Target, a Maf family protein from Eubacteriales: MARHQQPGTIVIGADTVVAAEGRILGKPGSHQEAYEMIESFQGKTHQVFTGVTLIYCGKNGTKVRSFAERTDVHVYPMTPEEIRLYAEDEEPMDKAGAYGIQGRFAAFIKGIDGDYSNVVGLPVGRVYQELKQICEQEEKA

Starting design, a 67-residue minibinder: MFKVKMKGNAAVSIGEDGTVTIYWRNDYYSDKDYTTFNVLEMNMKTGKLRMSTVRVPNEDIEEDESL

Predicted structure:
Amino acid sequence: MARHQQPGTIVIGADTVVAAEGRILGKPGSHQEAYEMIESFQGKTHQVFTGVTLIYCGKNGTKVRSFAERTDVHVYPMTPEEIRLYAEDEEPMDKAGAYGIQGRFAAFIKGIDGDYSNVVGLPVGRVYQELKQICEQEEKA
Amino acid sequence: MFKVKMKGNAAVSIGEDGTVTIYWRNDYYSDKDYTTFNVLEMNMKTGKLRMSTVRVPNEDIEEDESL
Repeated sequence: MARHQQPGTIVIGADTVVAAEGRILGKPGSHQEAYEMIESFQGKTHQVFTGVTLIYCGKNGTKVRSFAERTDVHVYPMTPEEIRLYAEDEEPMDKAGAYGIQGRFAAFIKGIDGDYSNVVGLPVGRVYQELKQICEQEEKA
Repeated sequence: MFKVKMKGNAAVSIGEDGTVTIYWRNDYYSDKDYTTFNVLEMNMKTGKLRMSTVRVPNEDIEEDESL
């Protein structure tokens, strides 16, 4: 028996939104809405925000960390036909902003400033750094 | 029980050795029957990391809105 204690409890919640042209874009409710969303940010830069809450419950009480990670996404100009063909597909329908960076929309991504994993849906780098800080604080307490 | 409990975009577990495991969707390889997750195991004591993927039947995924 190397250990007598159970590890602490950790909970992570994360949700992603897309901000374009001063609006928050959720999942499209129709293929027409997917078209309109993509049209609004094609050839422009938009922002992806993921809100993360970390809850750690350990021997020294509960620690809560909340943050929003921002990534800027730069999109190439798209023709109306390119937008229509993508929006008619199923790839956009379950994603905020009506696109997924891991799929066919990658062809239209000019670049990003920030964490790629944040655009996927979880800013893993920032999450790991916050967990490290929590663990260091538990050791010093 | 091998259910994955999602809170929005992520699920997390902590093992008996203190390893924290985070799951998040890999949409490229997911379909109507299965979700593929990216999996990062983080040994917070040693700093060792392991990255993998796992396919989970959609019936084994629970959405948890409590936080």

The site combined a hydrophobic strand of the target (Ile10 to Ala14), nearby loops (Gln102, Gly121, Leu122) and a helix face (Val124, Tyr128, Leu131, Lys132, Cys135). Binder Lys7 and Asn9 made backbone hydrogen bonds to target Ala14, while binder Trp24, Met42, Met44 and Leu49 covered the helix.

All structures and changes in binding described here were predicted, and none was measured. Each mutant of the binder was compared with the reference, the best design up to that point.

## Mutant 1

Serine in place of Asn9, valine in place of Ile22 and glutamine in place of Arg25 were expected to reduce affinity sharply. No reliable complex emerged. Asn9 had hydrogen-bonded to target Ala14, Thr16 and Gly121, a network that serine may be too short to span. Valine may also have fallen short of target Ile12, which Ile22 had touched.

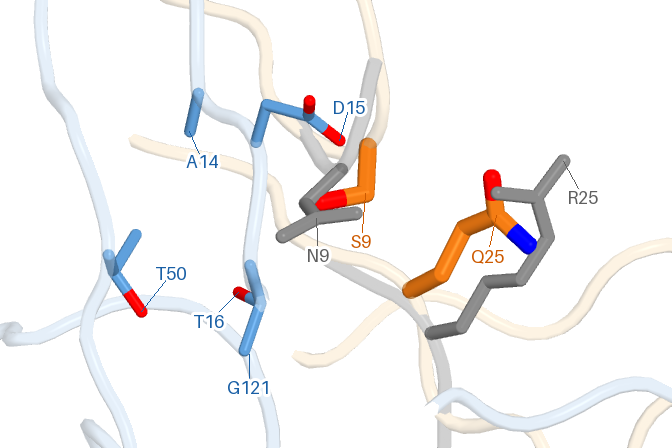
Serine in place of Asn9 and glutamine in place of Arg25 near target Ala14, Thr16 and Gly121, with old side chains gray, new ones orange and target residues blue. Throughout, dashed lines are the polar contacts of just the one model drawn; only those that persist from model to model count as bonds in the text.

## Mutant 2

With asparagine in place of Asp17, leucine in place of Met44 and alanine in place of Leu67, affinity was expected to stay about the same. Leu44 kept target Tyr128, Leu131 and Cys135 but missed Lys132. Ala67 let go of the target's strands, suggesting that the tail's contacts were dispensable. Position 17 stayed off the interface.

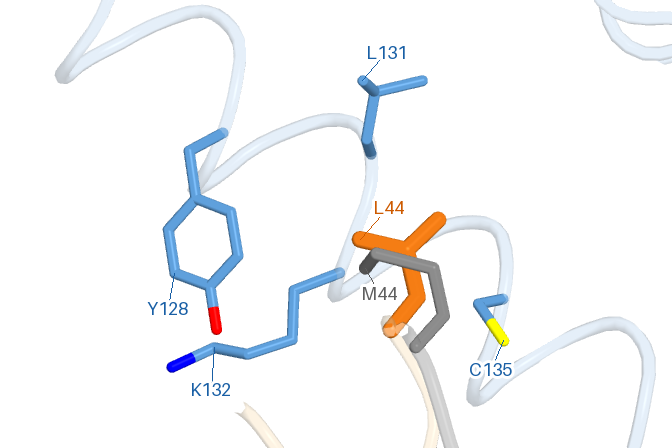
Leucine in place of Met44 beside target Tyr128, Leu131, Lys132 and Cys135.

## Mutant 3

Aspartate in place of Glu16, serine in place of Leu40 and valine in place of Leu49 gave a large expected drop in affinity. The binder could not be placed with confidence. Leu49 had rested against target Tyr128 and Leu40 had grazed Val124, so shrinking both may have stripped hydrophobic cover from the helix.

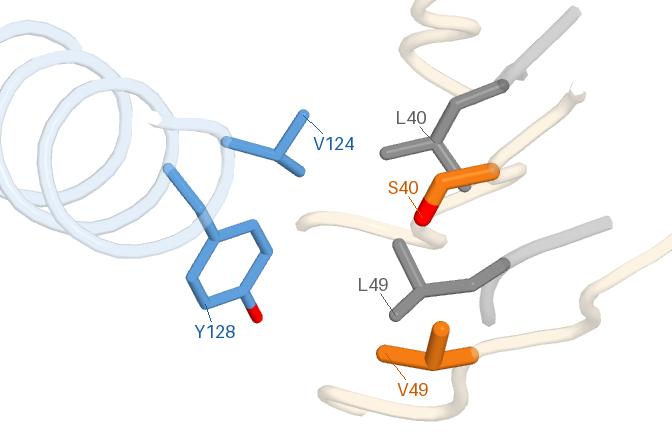
Valine in place of Leu49 and serine in place of Leu40 near target Val124 and Tyr128.

## Mutant 4

Tyrosine in place of Lys7, alanine in place of Val12 and tyrosine in place of Ile14 were expected to enhance affinity, and this mutant became the reference. Ile14 had hardly reached the target, whereas Tyr14 lay across Gly8, Thr9 and Ile10 and hydrogen-bonded to Tyr56. That broader contact was a plausible, though unisolated, source of the gain. Tyr7 kept the backbone bond to target Ala14, and Ala12 still met target Ile10 and Ile12.

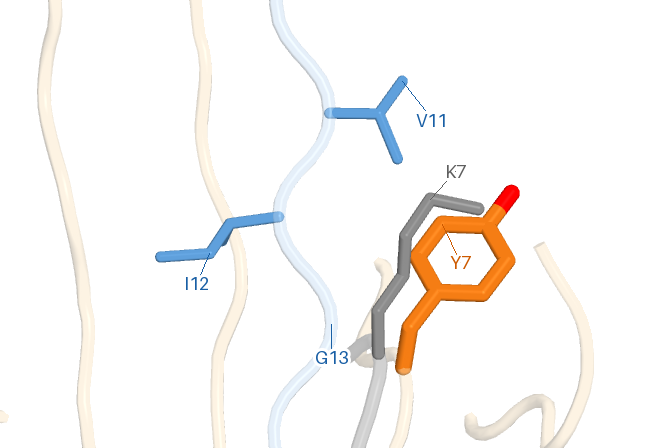
Tyrosine in place of Lys7 beside target Val11, Ile12 and Gly13.

## Mutant 5

Glutamate in place of Ala12, proline in place of Tyr28 and phenylalanine in place of Leu49 were together expected to reduce affinity. Glu12 hydrogen-bonded to the backbone of target Ile12, but bringing a charge among hydrophobic side chains may have cost more than the bond repaid. Pro28 lost target Gly103, and binder Tyr14 lost target Tyr56. Phe49 remained against target Tyr128.

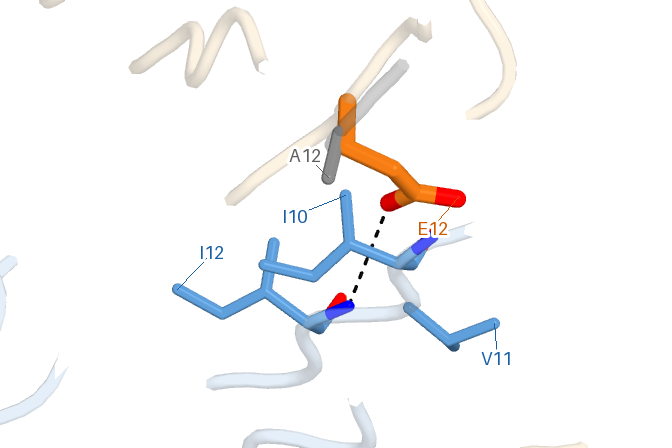
Glutamate in place of Ala12 beside target Ile10, Val11 and Ile12.

## Mutant 6

This mutant carried histidine in place of Tyr14, tyrosine in place of Arg25 and methionine in place of Leu67, and was expected to reduce affinity. His14 hydrogen-bonded to the backbone of target Gly8 but gave up Thr9 and Ile10, perhaps because its ring is smaller and more polar. Met67 kept leucine's contacts and added target Ile55, while position 25 remained marginal.

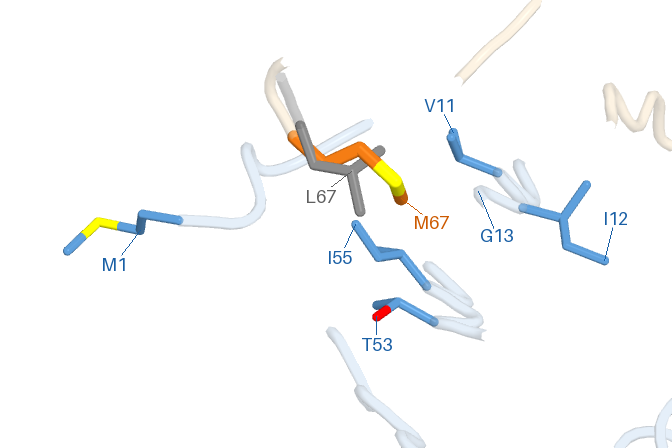
Methionine in place of Leu67 near target Val11, Ile12, Thr53 and Ile55.

## Mutant 7

With glycine in place of Ala11, serine in place of Thr46 and arginine in place of Leu67, affinity was expected to fall. Arg67 left the target, although alanine had done likewise in mutant 2 without an overall penalty. Perhaps more important, binder Ala10 and Ile22 lost target Ile12, and Tyr14 lost target Tyr56. A flexible glycine may have loosened the strand carrying Ala10 and Tyr14.

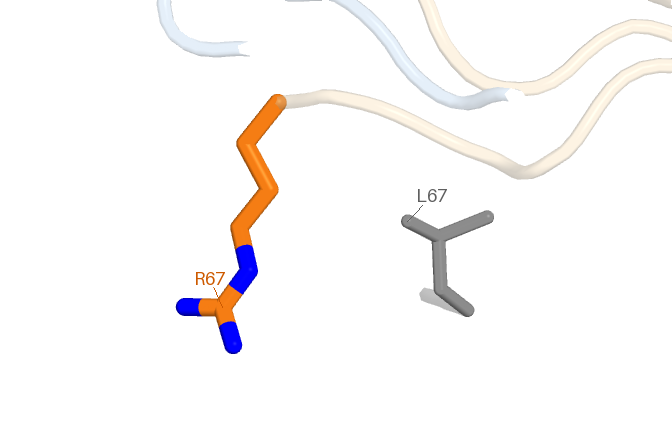
Arginine in place of Leu67, with the old binder laid onto the new pose and no target residue close enough to draw.

## Mutant 8

Alanine in place of Met6, histidine in place of Asn38 and alanine in place of Met42 were expected to enhance affinity, making this the new reference. His38 hydrogen-bonded to target Gln102, where asparagine had made no lasting contact. Position 6 stayed clear of the target.

There were losses too. Ala42 kept only target Tyr128 of methionine's broad patch on the helix, binder Tyr14 lost target Tyr56, and binder Asp27 lost a salt bridge to target Lys95. The new bond or relief of crowding may have outweighed these.

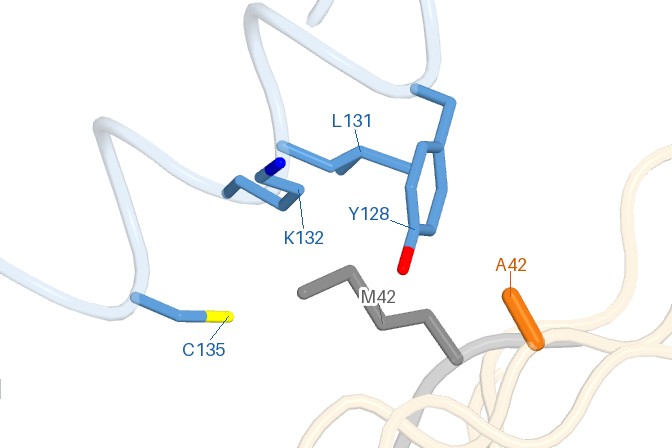
Alanine in place of Met42 facing target Tyr128, Leu131, Lys132 and Cys135.

## Mutant 9

Methionine in place of Ala10, phenylalanine in place of Arg25 and serine in place of His38 were expected to reduce affinity greatly. The modelled binding mode became uncertain. Ala10 had sat against target Ile12 and Gly13, possibly leaving no room for methionine, and serine was probably too short to replace histidine's bond to target Gln102.

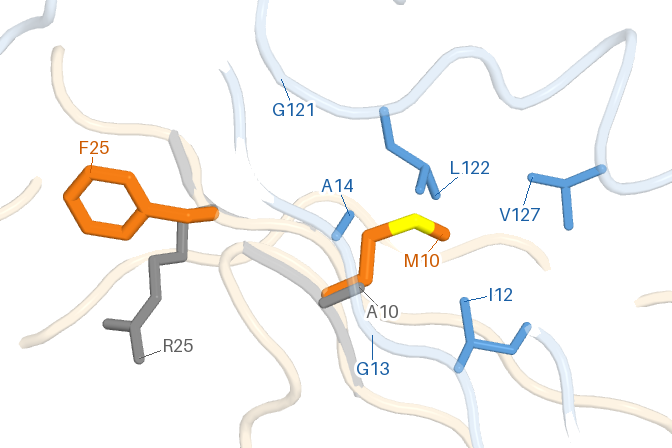
Methionine in place of Ala10 and phenylalanine in place of Arg25, laid onto the earlier design's pose near target Ile12, Gly13 and Leu122.

## Mutant 10

Aspartate in place of Glu16, leucine in place of Ile22 and phenylalanine in place of Leu67 lowered the expected affinity. Leu22 met target Val127 and Leu131 instead of Ile12, which binder Ala10 also lost. Phe67 spread further over the target's strands, evidently without compensating, and Asp16 lost a faint contact with target Pro7. Side-chain shape at position 22 may matter as well as hydrophobicity.

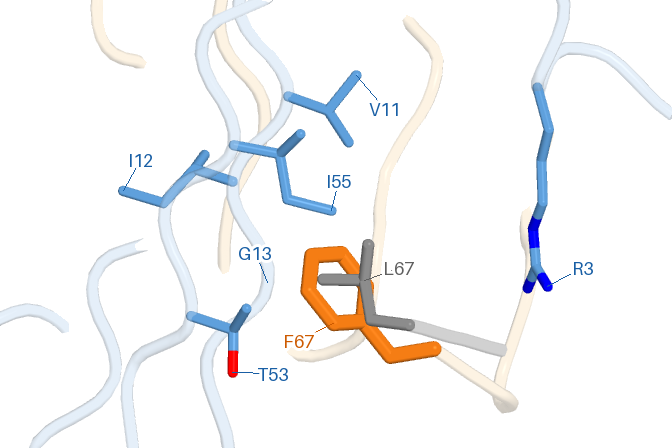
Phenylalanine in place of Leu67 near target Val11, Ile12, Thr53 and Ile55.

## Mutant 11

With glutamate in place of Ala11, lysine in place of Leu40 and arginine in place of Leu49, a steep loss of affinity was expected. No dependable pose was found. The leucines had covered target Val124 and Tyr128, and charged groups would be costly to bury there. As in mutant 3, both changed together, so their roles could not be separated.

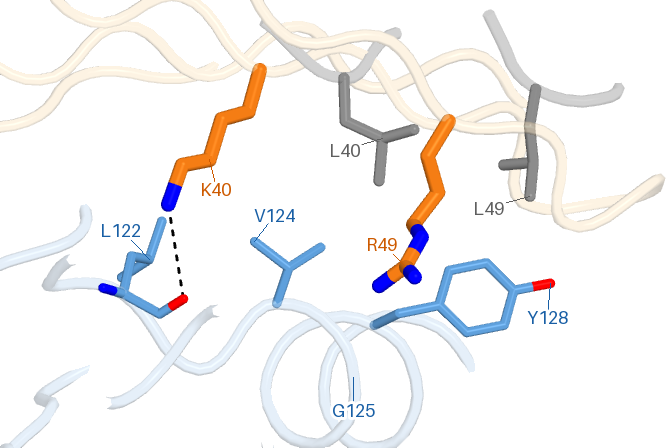
Lysine in place of Leu40 and arginine in place of Leu49 near target Leu122, Val124 and Tyr128.

## Mutant 12

Glutamate in place of Met1, threonine in place of Ser13 and lysine in place of Asp64 were expected to enhance affinity, and all were carried into the reference. None of the new residues held a lasting contact, though binder Tyr14 regained target Tyr56. Threonine suits strands and may have steadied its neighbour, but the contacts did not clearly explain the gain.

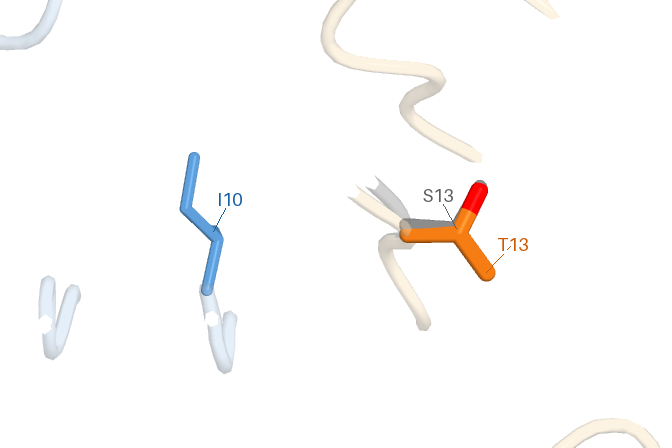
Threonine in place of Ser13 near target Ile10.

## Mutant 13

Leucine in place of Glu16, valine in place of Ile22 and glutamate in place of Met44 were expected to reduce affinity severely. The complex could not be modelled reliably. Met44 had lain against target Tyr128, Leu131, Lys132 and Cys135, a largely nonpolar patch likely to disfavor a carboxylate. Val22, also present in mutant 1, was another suspect.

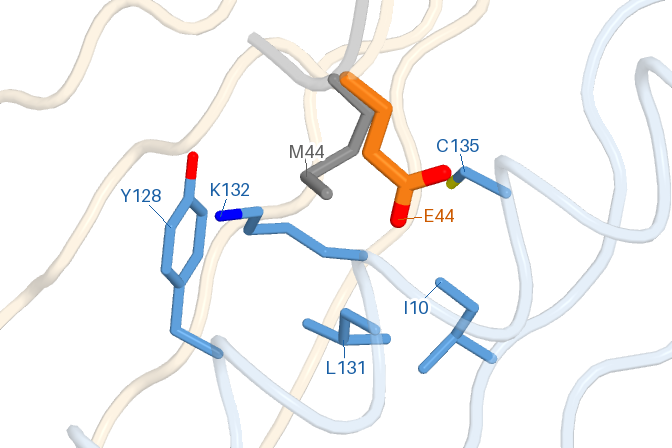
Glutamate in place of Met44, laid onto the earlier design's pose beside target Tyr128, Leu131, Lys132 and Cys135.

## Mutant 14

Combining leucine in place of Ala11, glutamine in place of Tyr14 and glutamate in place of Asp27 was expected to reduce affinity. Lacking a ring, Gln14 kept target Gly8 but lost Ile10 and Tyr56. Binder Ala10 and Ile22 also parted from target Ile12, and His38 from target Gln102, suggesting a wider shift. Leu11 and Glu27 only brushed the target.

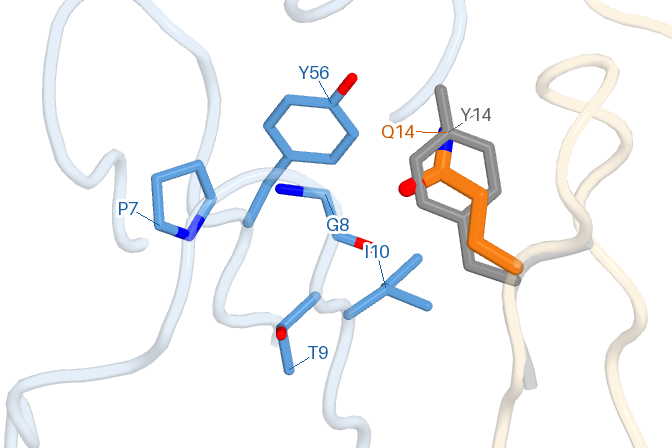
Glutamine in place of Tyr14 near target Gly8, Ile10 and Tyr56.

## Mutant 15

Leucine in place of Ala10, arginine in place of Tyr14 and valine in place of Asn26 brought a large expected fall in affinity. The binder's position could not be trusted. Like methionine earlier, Leu10 may have crowded target Ile12, while Arg14 substituted a charge for the ring that had covered target Ile10.

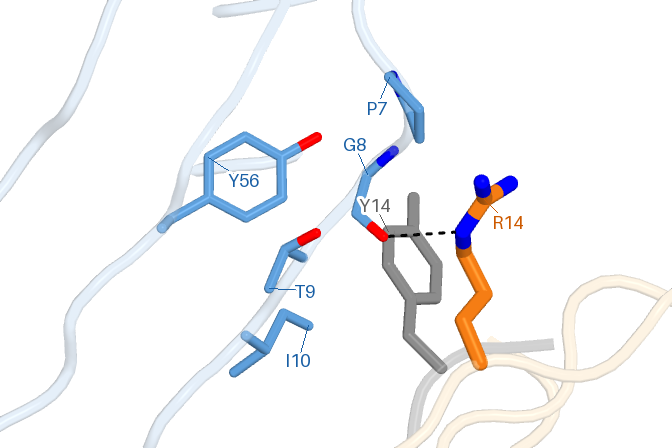
Arginine in place of Tyr14 near target Gly8, Ile10 and Tyr56.

## Mutant 16

Glycine in place of Glu16, phenylalanine in place of Tyr28 and leucine in place of Met44 left the expected affinity essentially unchanged, so the reference stood. Phe28 kept target Gln102 and Gly103, suggesting that the hydroxyl was unnecessary. Leu44 again held the helix apart from target Lys132. Gly16 lost target Pro7, while binder Lys45 gained a salt bridge to target Glu139.

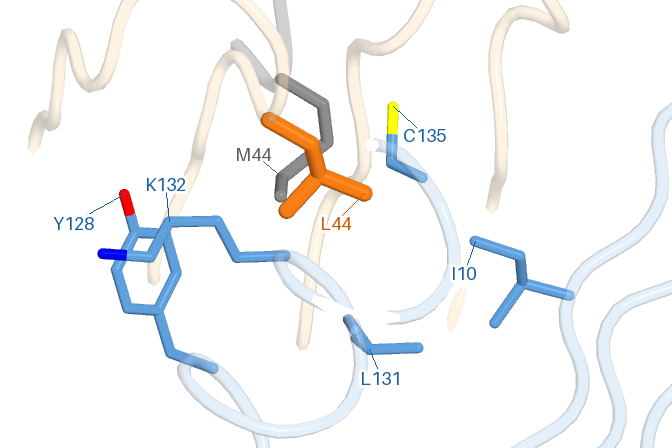
Leucine in place of Met44 beside target Tyr128, Leu131, Lys132 and Cys135.

## What the predictions favor

The best design was mutant 12, which combined its own mutations with those of mutants 4 and 8. Its interface was modelled with confidence, and it was expected to enhance affinity greatly over the start.

Final sequence: EFKVKAYGNAAATYGEDGTVTIYWRNDYYSDKDYTTFHVLEANMKTGKLRMSTVRVPNEDIEEKESL

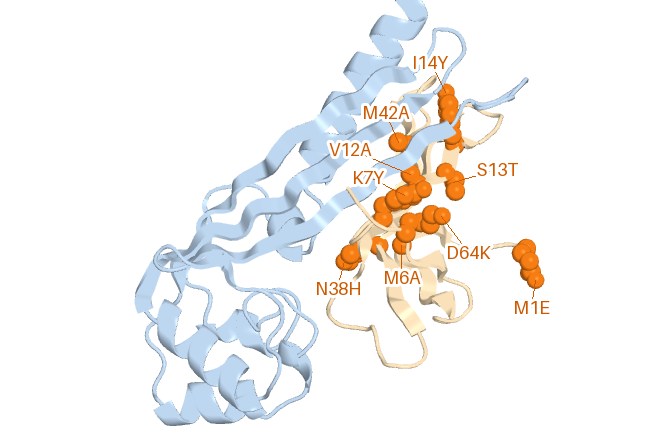
The final complex, with the target pale blue, the binder pale orange and side chains that differ from the start as orange spheres.

Since mutations always came in groups, the preferences at single positions remain inferences. Along the target's strand, the predictions favored backbone hydrogen bonds from binder positions 7 and 9 to target Ala14, with Asn9 also engaging target Thr16 and Gly121. They favored small side chains at binder positions 10 and 12 and isoleucine at 22, all against target Ile12, and tyrosine at 14 over target Gly8, Ile10 and Tyr56.

On the target's helix, they favored hydrophobic cover from binder Trp24, Leu40, Leu49 and methionine or leucine at 44, with alanine sufficient at 42. Near target Gln102, they favored histidine at binder position 38 and an aromatic ring at 28.

The changes to avoid in the binder, on this evidence, were bulk at 10, charge at 12, 14, 40, 44 or 49, and shorter side chains at 9, 22, 38, 40 or 49. Extra contacts from the tail at 67 brought no evident predicted benefit.